An antibody Fv modelled against a YgaB family protein

The target was a YgaB family protein from Bacillus alveayuensis, possibly a single domain of it. Its site was largely helical, with hydrophobic side chains set among charged and polar ones. All structures and binding outcomes described here came from computation, and none was measured.

Target sequence: MQSRFDQLVREQLATMEKLLFIQGEMERCQQLQTLLQDDEMIQEVESQISEMRQQLHNIQKTFERQTEEVIKTYQLEHI

Starting Fv: VH: EVQLQQSGPELEKPGASVKISCKASGYDFSYYAMNWVKQSNGKSLEWIGNIIPLVDLISYNQKFKGRATLTVDKSSSTAYMQLKSLTSEDSAVYYCARADRESQSFDYWGQGTTLTVSS VL: DIQMTQSPASLSASVGETVTITCRASKNIDNLLAWYQQKQGKSPQLLVYNANNLAEGVPSRFSGSGSGTQFSLKINSLQPEDFGSYYCQHVSILKTTFGGGTKLEIK

Predicted starting complex, target first:
């Protein structure tokens, strides 16, 4: 049986994995954009960056909630 | 060893939908974009779109946007491509292909799924 | 969109000859180009990535070259197993475009 604290930490680490992945993909898209000359391709890349930025924001909110939960669970053992 | 195993041949009527599967093995499915490619008349290749399973990030060729739907089941390492409102022009061989993370080249391909759309 | 113009559309050659297939991009794509071989009735297979790197297991008689807008695939000393179709591809994270293909047939 894993503790509630251990479970929350594992969930938080999984969320961090998604954050780091999407940040890396955004950086690759931004670098690709510097090579493009076609306006339609530039707009397509910009649209994808915008979508990734929204996903990153949502994942960051999830990470913040998970961090609060981890802290609260740890604090329950100290009055 | 990386393997991509696609579902079998499909025969459909115009106006129907089809869903083709691609089961991956031998690598970490979540981290690699899965691509779908249409081959018409055994010659021309057209990119349909891709999906990155870890974050469900999907990109479509504009030609297929609205008709094609890409999904994954991470627990079974399986990618799906659904194509709706079929016409005879959708008769083709469809491939799944993994994009290498560094080069973005398609380094492994499925065996192909033949779709026939006839009245 | 990036257009990939591949030539020739078809090519006849004898075993032992050297052939070159070309691919032109409508815009500067740096080295973001791959080459694929497709034998009759089979899936495409990666030959070259990043314009000039051979994929694992590809014989050294194949070579890729070019950057920017002009690219070539060269096949030295053709073997019987080299006949089939060849495709160039502009690769990127978000969108990709294939060339029209080149069918290489036995003369």
């Amino acid at each position: 049986m894993q503790s509630r604290f251990d479970q929350l930490v594992r969930e938080q680490l999984a969320t961090m994995e998604k954050l780091l992945f999407i940040q890396g993909e955004m950086e690759r898209c931004q670098q690709l954009q510097t090579l493009l000359q076609d306006d339609e391709m530039i707009q397509e890349v910009e649209s994808q960056i915008s979508e990734m930025r929204q996903q990153l924001h949502n994942i960051q909110k999830t990470f913040e909630r998970q961090t609060e939960e981890v802290i609260k669970t740890y604090q329950l053992e100290h009055i | 060893e990386v393997q991509l195993q696609q579902s079998g041949p499909e025969l459909e009527k115009p106006g129907a939908s089809v869903k083709i599967s691609c089961k991956a093995s031998g690598y970490d499915f979540s981290y690699y974009a899965m691509n779908w490619v249409k081959q018409s008349n055994g010659k021309s290749l057209e990119w349909i779109g891709n999906i990155i399973p870890l974050v469900d990030l999907i990109s479509y060729n504009q030609k297929f946007k609205g008709r094609a739907t890409l999904t994954v089941d991470k627990s079974s390492s399986t990618a799906y491509m659904q194509l709706k409102s079929l016409t005879s022009e959708d008769s083709a061989v469809y491939y799944c292909a993994r994009a290498d993370r560094e080069s973005q080249s398609f380094d492994y391909w499925g065996q192909g799924t033949t779709l026939t759309v006839s009245s | 969109d990036i257009q990939m113009t591949q030539s020739p559309a078809s090519l006849s050659a004898s075993v032992g000859e050297t052939v070159t297939i070309t691919c032109r991009a409508s815009k500067n794509i740096d080295n973001l180009l791959a080459w694929y071989q497709q034998k009759q009735g089979k899936s495409p297979q990666l030959l070259v990535y990043n314009a000039n790197n051979l994929a694992e297991g590809v014989p050294s008689r194949f070579s890729g070259s070019g950057s920017g807008t002009q690219f070539s695939l060269k096949i030295n000393s053709l073997q019987p197993e080299d006949f089939g179709s060849y495709y160039c591809q502009h690769v990127s994270i978000l969108k990709t475009t294939f060339g029209g293909g080149t069918k290489l047939e036995i003369k």

Residues were numbered sequentially along each chain, not by an antibody convention. At the outset, the heavy chain gathered around target Phe21 and reached Glu17 and Gln48, while the light chain lay against target Cys29, Asp38, Met41 and Val45. Each variant was built on and compared with the best design so far, called the template.

As a variant of the starting template, heavy p.Ser59His was predicted to be about equally effective. This CDR-H2 serine had formed a hydrogen bond with target Gln48. Histidine preserved the bond and added some packing, to no evident advantage, so the template was unchanged.

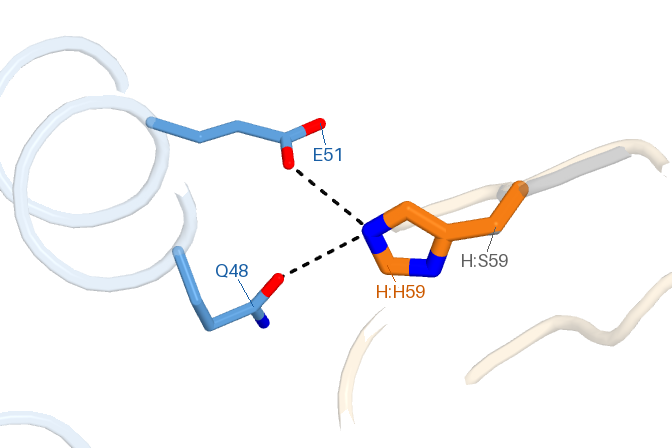
Heavy p.Ser59His near target Gln48 and Glu51, with the old binder laid onto the new pose, the old side chain gray, the new one orange and target residues blue. Dashes in these pictures mark polar contacts in a single prediction; a bond that most other predictions lack is treated as absent in the text.

Heavy p.Ser59Gly made the binder inferior to the template in predicted binding. Glycine had no side chain to offer target Gln48, and heavy Leu57 and light Lys27 also lost packing. Together with the histidine result, this suggested that a hydrogen-bonding group was useful here in the starting pose. Serine stayed.

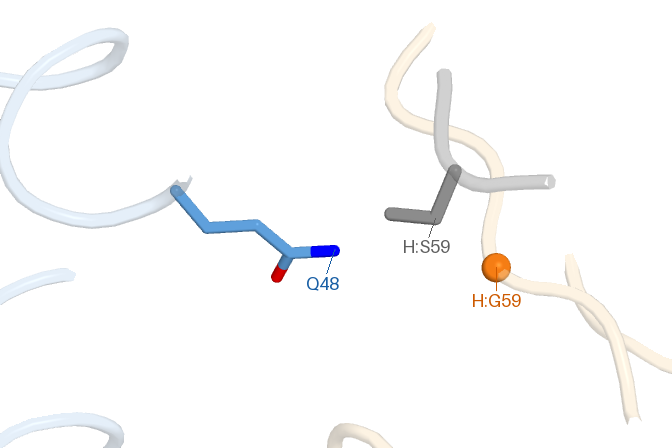
Heavy p.Ser59Gly beside target Gln48.

With light p.Ser92Leu, predicted affinity rose sharply. The CDR-L3 serine had only grazed target Leu32, whereas leucine packed against target Met41 and Gln48, probably burying nonpolar surface that serine could not cover. The heavy chain adjusted too: Val55 gained a backbone hydrogen bond with target Gln55, while Leu57 loosened. This variant became the template.

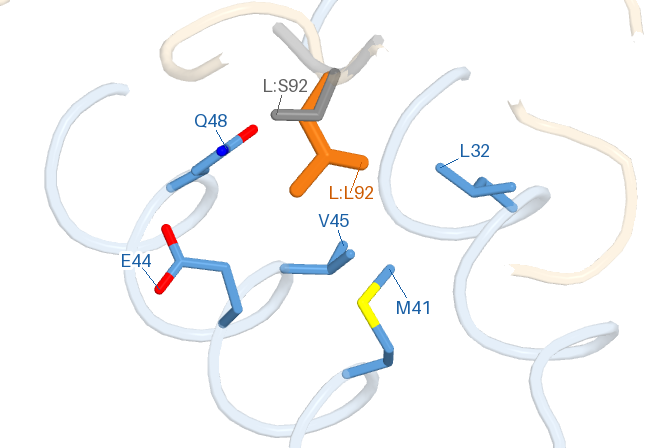
Light p.Ser92Leu among target Leu32, Met41, Glu44, Val45 and Gln48, with the old binder laid onto the new pose.

As a result of heavy p.Val55Tyr + light p.Ile29Thr + light p.Leu92Ile, computed affinity decreased greatly. In the template, heavy Val55 had nestled against target Lys18, Phe21 and Ile22, and both light residues had touched target Met41. Tyrosine may have been too bulky, threonine too polar or isoleucine wrongly branched, but the variant could not be placed reliably on the target, so its contacts offered no explanation. It was discarded.

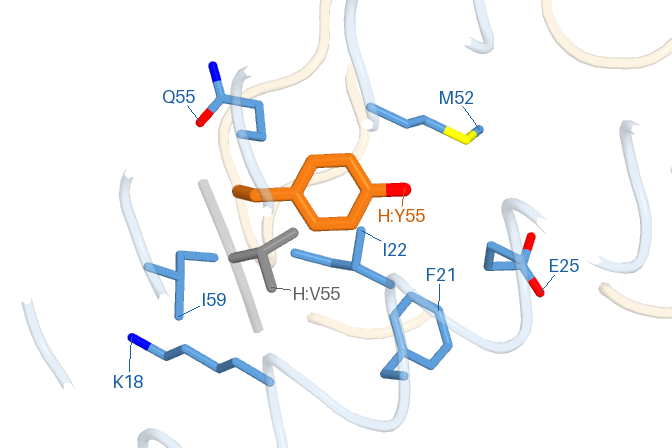
Heavy p.Val55Tyr with target Lys18, Phe21, Ile22, Glu25, Met52, Gln55 and Ile59.

Introducing light p.Leu92Tyr + p.Ile93Pro + p.Lys95Arg was expected to lower binding. In CDR-L3, Tyr92 lay against target Leu32 instead of Met41 and Gln48, and Pro93 exchanged target Cys29 and Met52 for Val45. Arg95 failed to keep the lysine's salt bridge with target Glu44. Any of these shifts could have been costly, and the template was retained.

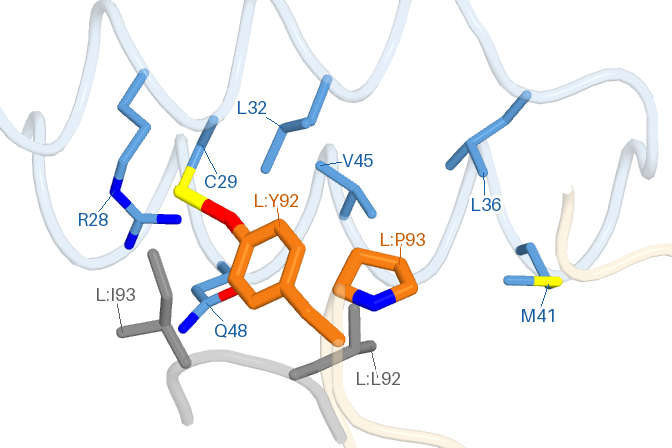
Light p.Leu92Tyr + p.Ile93Pro near target Arg28, Cys29, Leu32, Leu36, Met41, Val45 and Gln48.

The variant light p.Leu92Lys + p.Leu94Ser + p.Lys95His was modelled as destabilizing for binding. The salt bridge with target Glu44 passed from position 95 to Lys92, which no longer covered target Met41. Ser94 formed a hydrogen bond with target Gln48 but lacked leucine's reach to Glu51 and Met52. Polar contacts apparently did not repay the lost packing, and none of the mutations was kept.

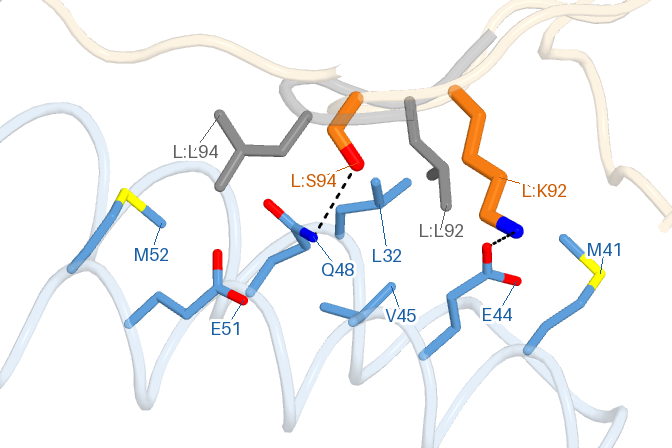
Light p.Leu92Lys + p.Leu94Ser near target Leu32, Met41, Glu44, Val45, Gln48, Glu51 and Met52.

Heavy p.Leu57Ile + light p.Leu32Val gave a weaker predicted binder than the template. Ile57 in CDR-H2 moved into contact with target Gln55, but heavy Val55 lost its backbone bond to that residue. In CDR-L1, the shorter valine scarcely reached target Leu32, against which the light leucine had packed. Either loss might have mattered, and the pair was set aside.

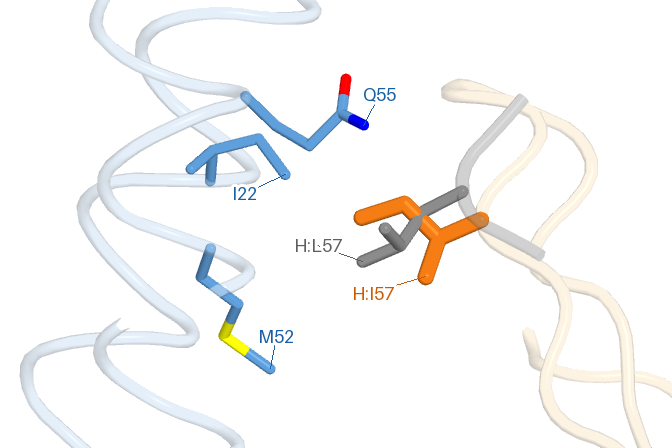
Heavy p.Leu57Ile near target Ile22, Met52 and Gln55.

In terms of modelled binding, light p.Leu94Phe + p.Lys95His left the binder inferior to the template. Phenylalanine still packed against target Gln48 and Met52, though not Glu51. Histidine, shorter than lysine and mostly uncharged, again made no salt bridge with target Glu44, a plausible cause that this pairing could not isolate. The template stood.

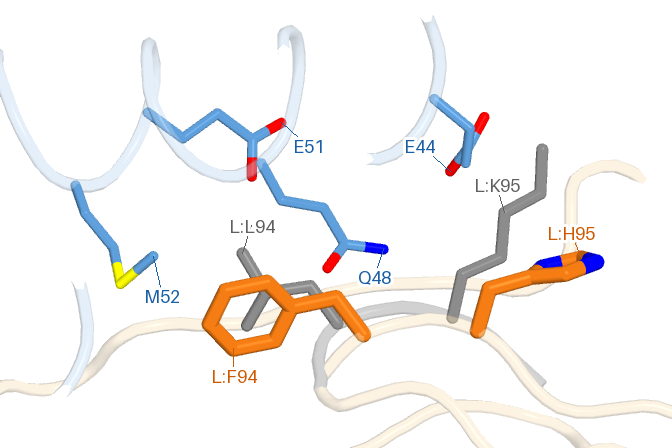
Light p.Leu94Phe + p.Lys95His near target Glu44, Gln48, Glu51 and Met52.

When the binder was modified by light p.Asp30Arg + p.Leu94Tyr, its predicted affinity rose. In CDR-L1, the long arginine packed against target Leu35, which aspartate had hardly reached. Tyr94 gave up leucine's packing for a hydrogen bond with target Glu25 and a backbone bond with Gln48. Either residue may have supplied the gain, and both entered the template.

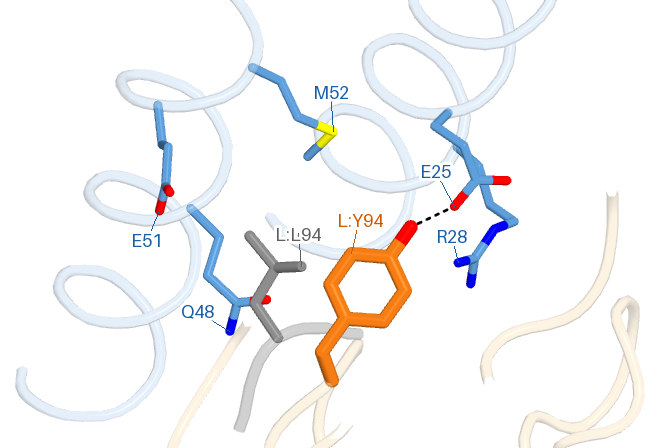
Light p.Leu94Tyr near target Glu25, Arg28, Gln48, Glu51 and Met52.

After heavy p.Tyr31Lys + heavy p.Arg101Leu + light p.Arg30Asn, computed affinity roughly held. Lys31 in CDR-H1 replaced a hydrogen bond to target Glu17 with a salt bridge and still touched Phe21. Position 101 in CDR-H3 was marginal with either side chain. Light Asn30 bonded to the backbone of target Leu35 and packed against Leu36. These exchanges seemed to balance, and were not adopted.

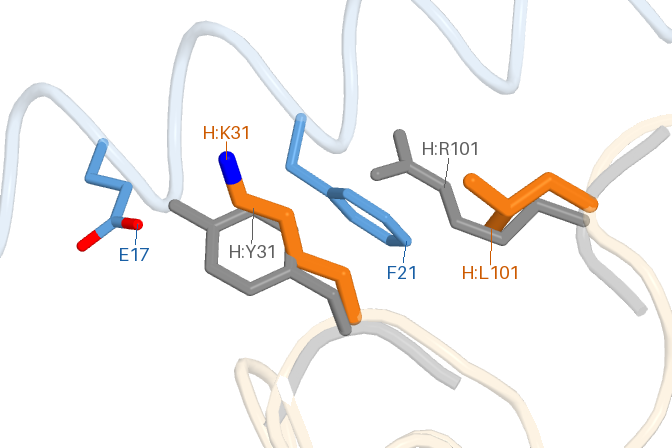
Heavy p.Tyr31Lys + p.Arg101Leu near target Glu17 and Phe21.

Introducing light p.Lys27Arg + p.Ile93Pro + p.Tyr94Leu was predicted to raise binding. Arg27 in CDR-L1 kept the salt bridges with target Asp38 and Glu40 and now packed against both. Pro93 retained only the contact with target Cys29, but may have stiffened CDR-L3. The restored Leu94 lost the bond to target Glu25, kept the backbone bond to Gln48 and again covered Gln48, Glu51 and Met52. Heavy Glu102 also paired with target Arg28. This became the template, although no single mutation could be credited, and proline had earlier belonged to a weaker variant.

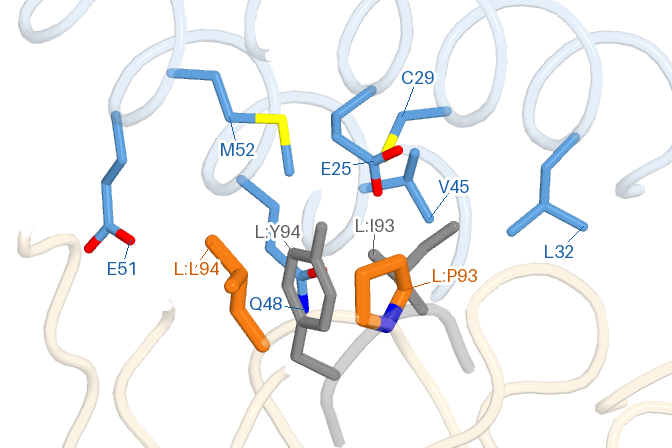
Light p.Tyr94Leu + p.Ile93Pro near target Glu25, Cys29, Leu32, Val45, Gln48, Glu51 and Met52.

The combination light p.Arg27Trp + p.Ile29Phe + p.Lys95Arg was modelled as strongly destabilizing for binding. Tryptophan spread over target Asp38, Glu40 and Met41 but could form no salt bridges. Phe29 still touched target Met41, and Arg95 this time preserved the bridge to Glu44. The lost charge at position 27 was the likeliest cause, though crowding around target Met41 was also possible. The variant was dropped.

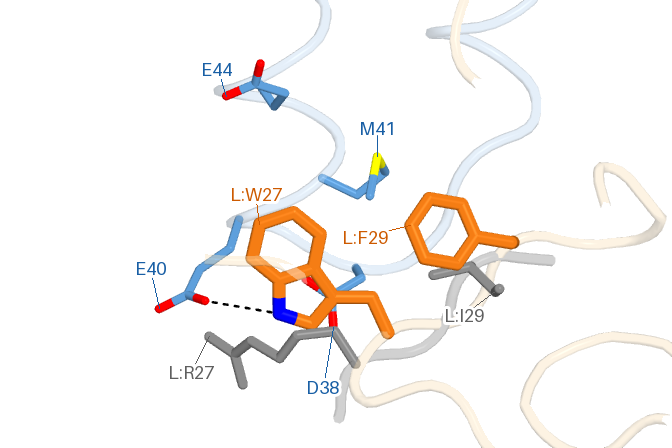
Light p.Arg27Trp + p.Ile29Phe near target Asp38, Glu40, Met41 and Glu44.

As a variant of the template, heavy p.Leu54Thr + light p.Asn28His was a weaker binder in the prediction. The smaller threonine in CDR-H2 kept target Lys18 and Phe21 but lost Glu17, as did heavy Tyr31. His28 in CDR-L1 gained a hydrogen bond and packing with target Gln37, which apparently did not compensate. Neither mutation was carried forward.

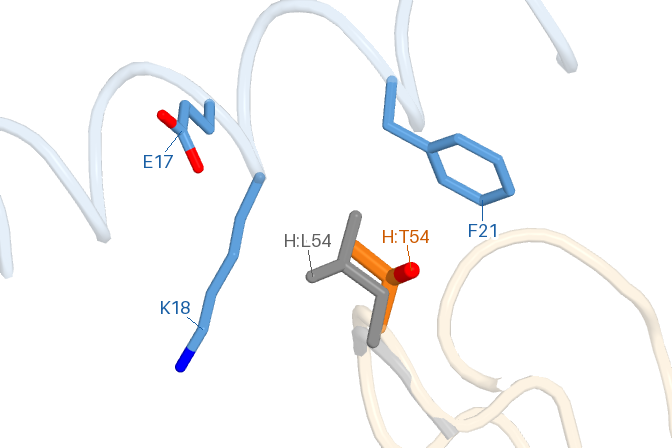
Heavy p.Leu54Thr near target Glu17, Lys18 and Phe21.

Heavy p.Arg101Tyr + light p.Leu92Arg made the binder far inferior to the template in predicted binding. Heavy Arg101 had by now come to touch target Phe21 and form a salt bridge with Glu25; tyrosine instead packed and hydrogen-bonded with Glu25 and Arg28. Light Arg92 left target Met41 and Glu44 and brought its charge close to Arg28, while light Leu94 lost hold of target Gln48. Repulsion and a disturbed CDR-L3 probably contributed, and the template was kept.

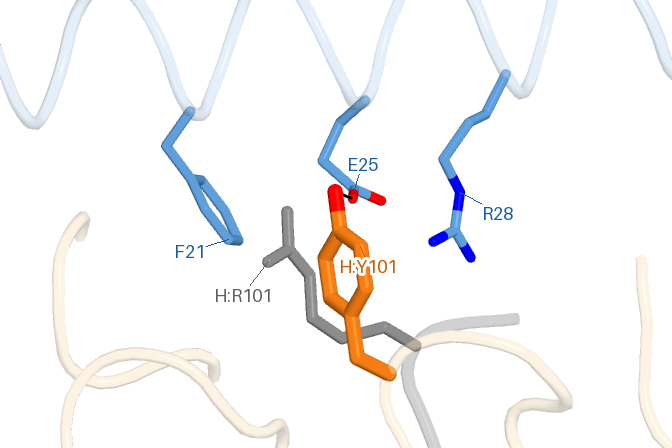
Heavy p.Arg101Tyr near target Phe21, Glu25 and Arg28.

With heavy p.Asp56Leu + heavy p.Ser59Asn + light p.Arg27Tyr, expected affinity fell steeply. Both heavy positions lay at the fringe of the interface before and after. Tyr27 offered packing and a hydrogen bond to target Glu40 in place of the salt bridges, and heavy Glu102 lost its pairing with target Arg28. As with tryptophan, a neutral ring seemed a poor match for the acidic patch. The variant was not retained.

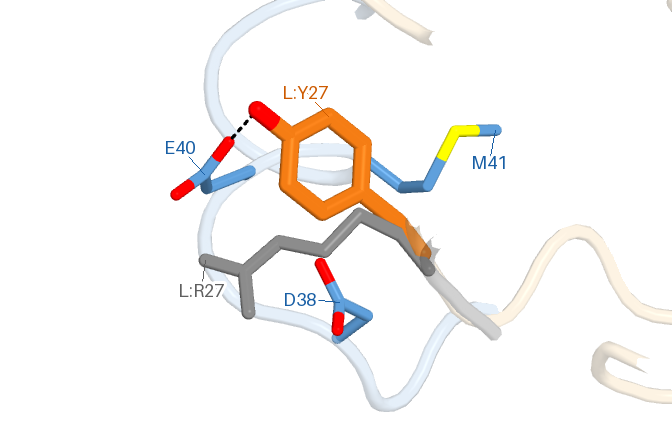
Light p.Arg27Tyr near target Asp38, Glu40 and Met41.

As a result of heavy p.Glu102Asp + light p.Arg27Lys + light p.Leu32Tyr, predicted affinity decreased markedly. The shorter aspartate no longer bridged to target Arg28, and Lys27 kept the salt bridge with target Glu40 but not Asp38. Light Tyr32 still packed against target Leu32. Preserving charge without preserving reach and shape was apparently insufficient, though the blame could not be apportioned. The template was unchanged.

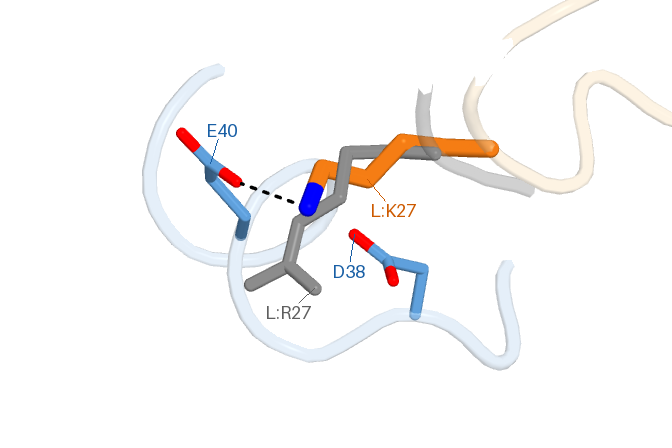
Light p.Arg27Lys near target Asp38 and Glu40.

The best design overall thus carried light p.Lys27Arg + p.Asp30Arg + p.Ser92Leu + p.Ile93Pro, with light Leu94 restored and the heavy chain unaltered. It was predicted to bind far better than the starting Fv, through a confidently modelled interface.

Final Fv: VH: EVQLQQSGPELEKPGASVKISCKASGYDFSYYAMNWVKQSNGKSLEWIGNIIPLVDLISYNQKFKGRATLTVDKSSSTAYMQLKSLTSEDSAVYYCARADRESQSFDYWGQGTTLTVSS VL: DIQMTQSPASLSASVGETVTITCRASRNIRNLLAWYQQKQGKSPQLLVYNANNLAEGVPSRFSGSGSGTQFSLKINSLQPEDFGSYYCQHVLPLKTTFGGGTKLEIK

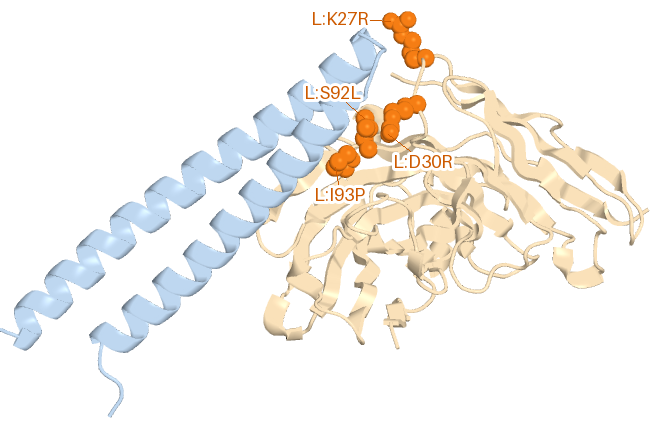
The whole final complex, with the target pale blue, the binder pale orange and side chains that differ from the start as orange spheres.

The predictions favored nonpolar cover for two patches on this target. Target Phe21 was enclosed by heavy Tyr31, Ile52, Leu54 and Val55, and target Met41 by light Ile2, Ile29, His90 and Leu92. Leucine at light 92 was the only gain traced to a single mutation. Light Leu32 against target Leu32, Pro93 against Cys29 and Leu94 against Gln48 and Met52 extended the packing, while light 30 appeared to accept arginine or asparagine beside target Leu35.

Around this packing, the predictions favored long, complementary charges: light Arg27 for target Asp38 and Glu40, light Lys95 for target Glu44, and heavy Glu102 for target Arg28. They argued against aromatic residues at light 27, charged or aromatic residues at light 92, histidine at light 95, glycine at heavy 59, and shorter side chains at heavy 54, heavy 102 or light 32. Apart from the glycine, these cautions came from combined mutations and remained inferences.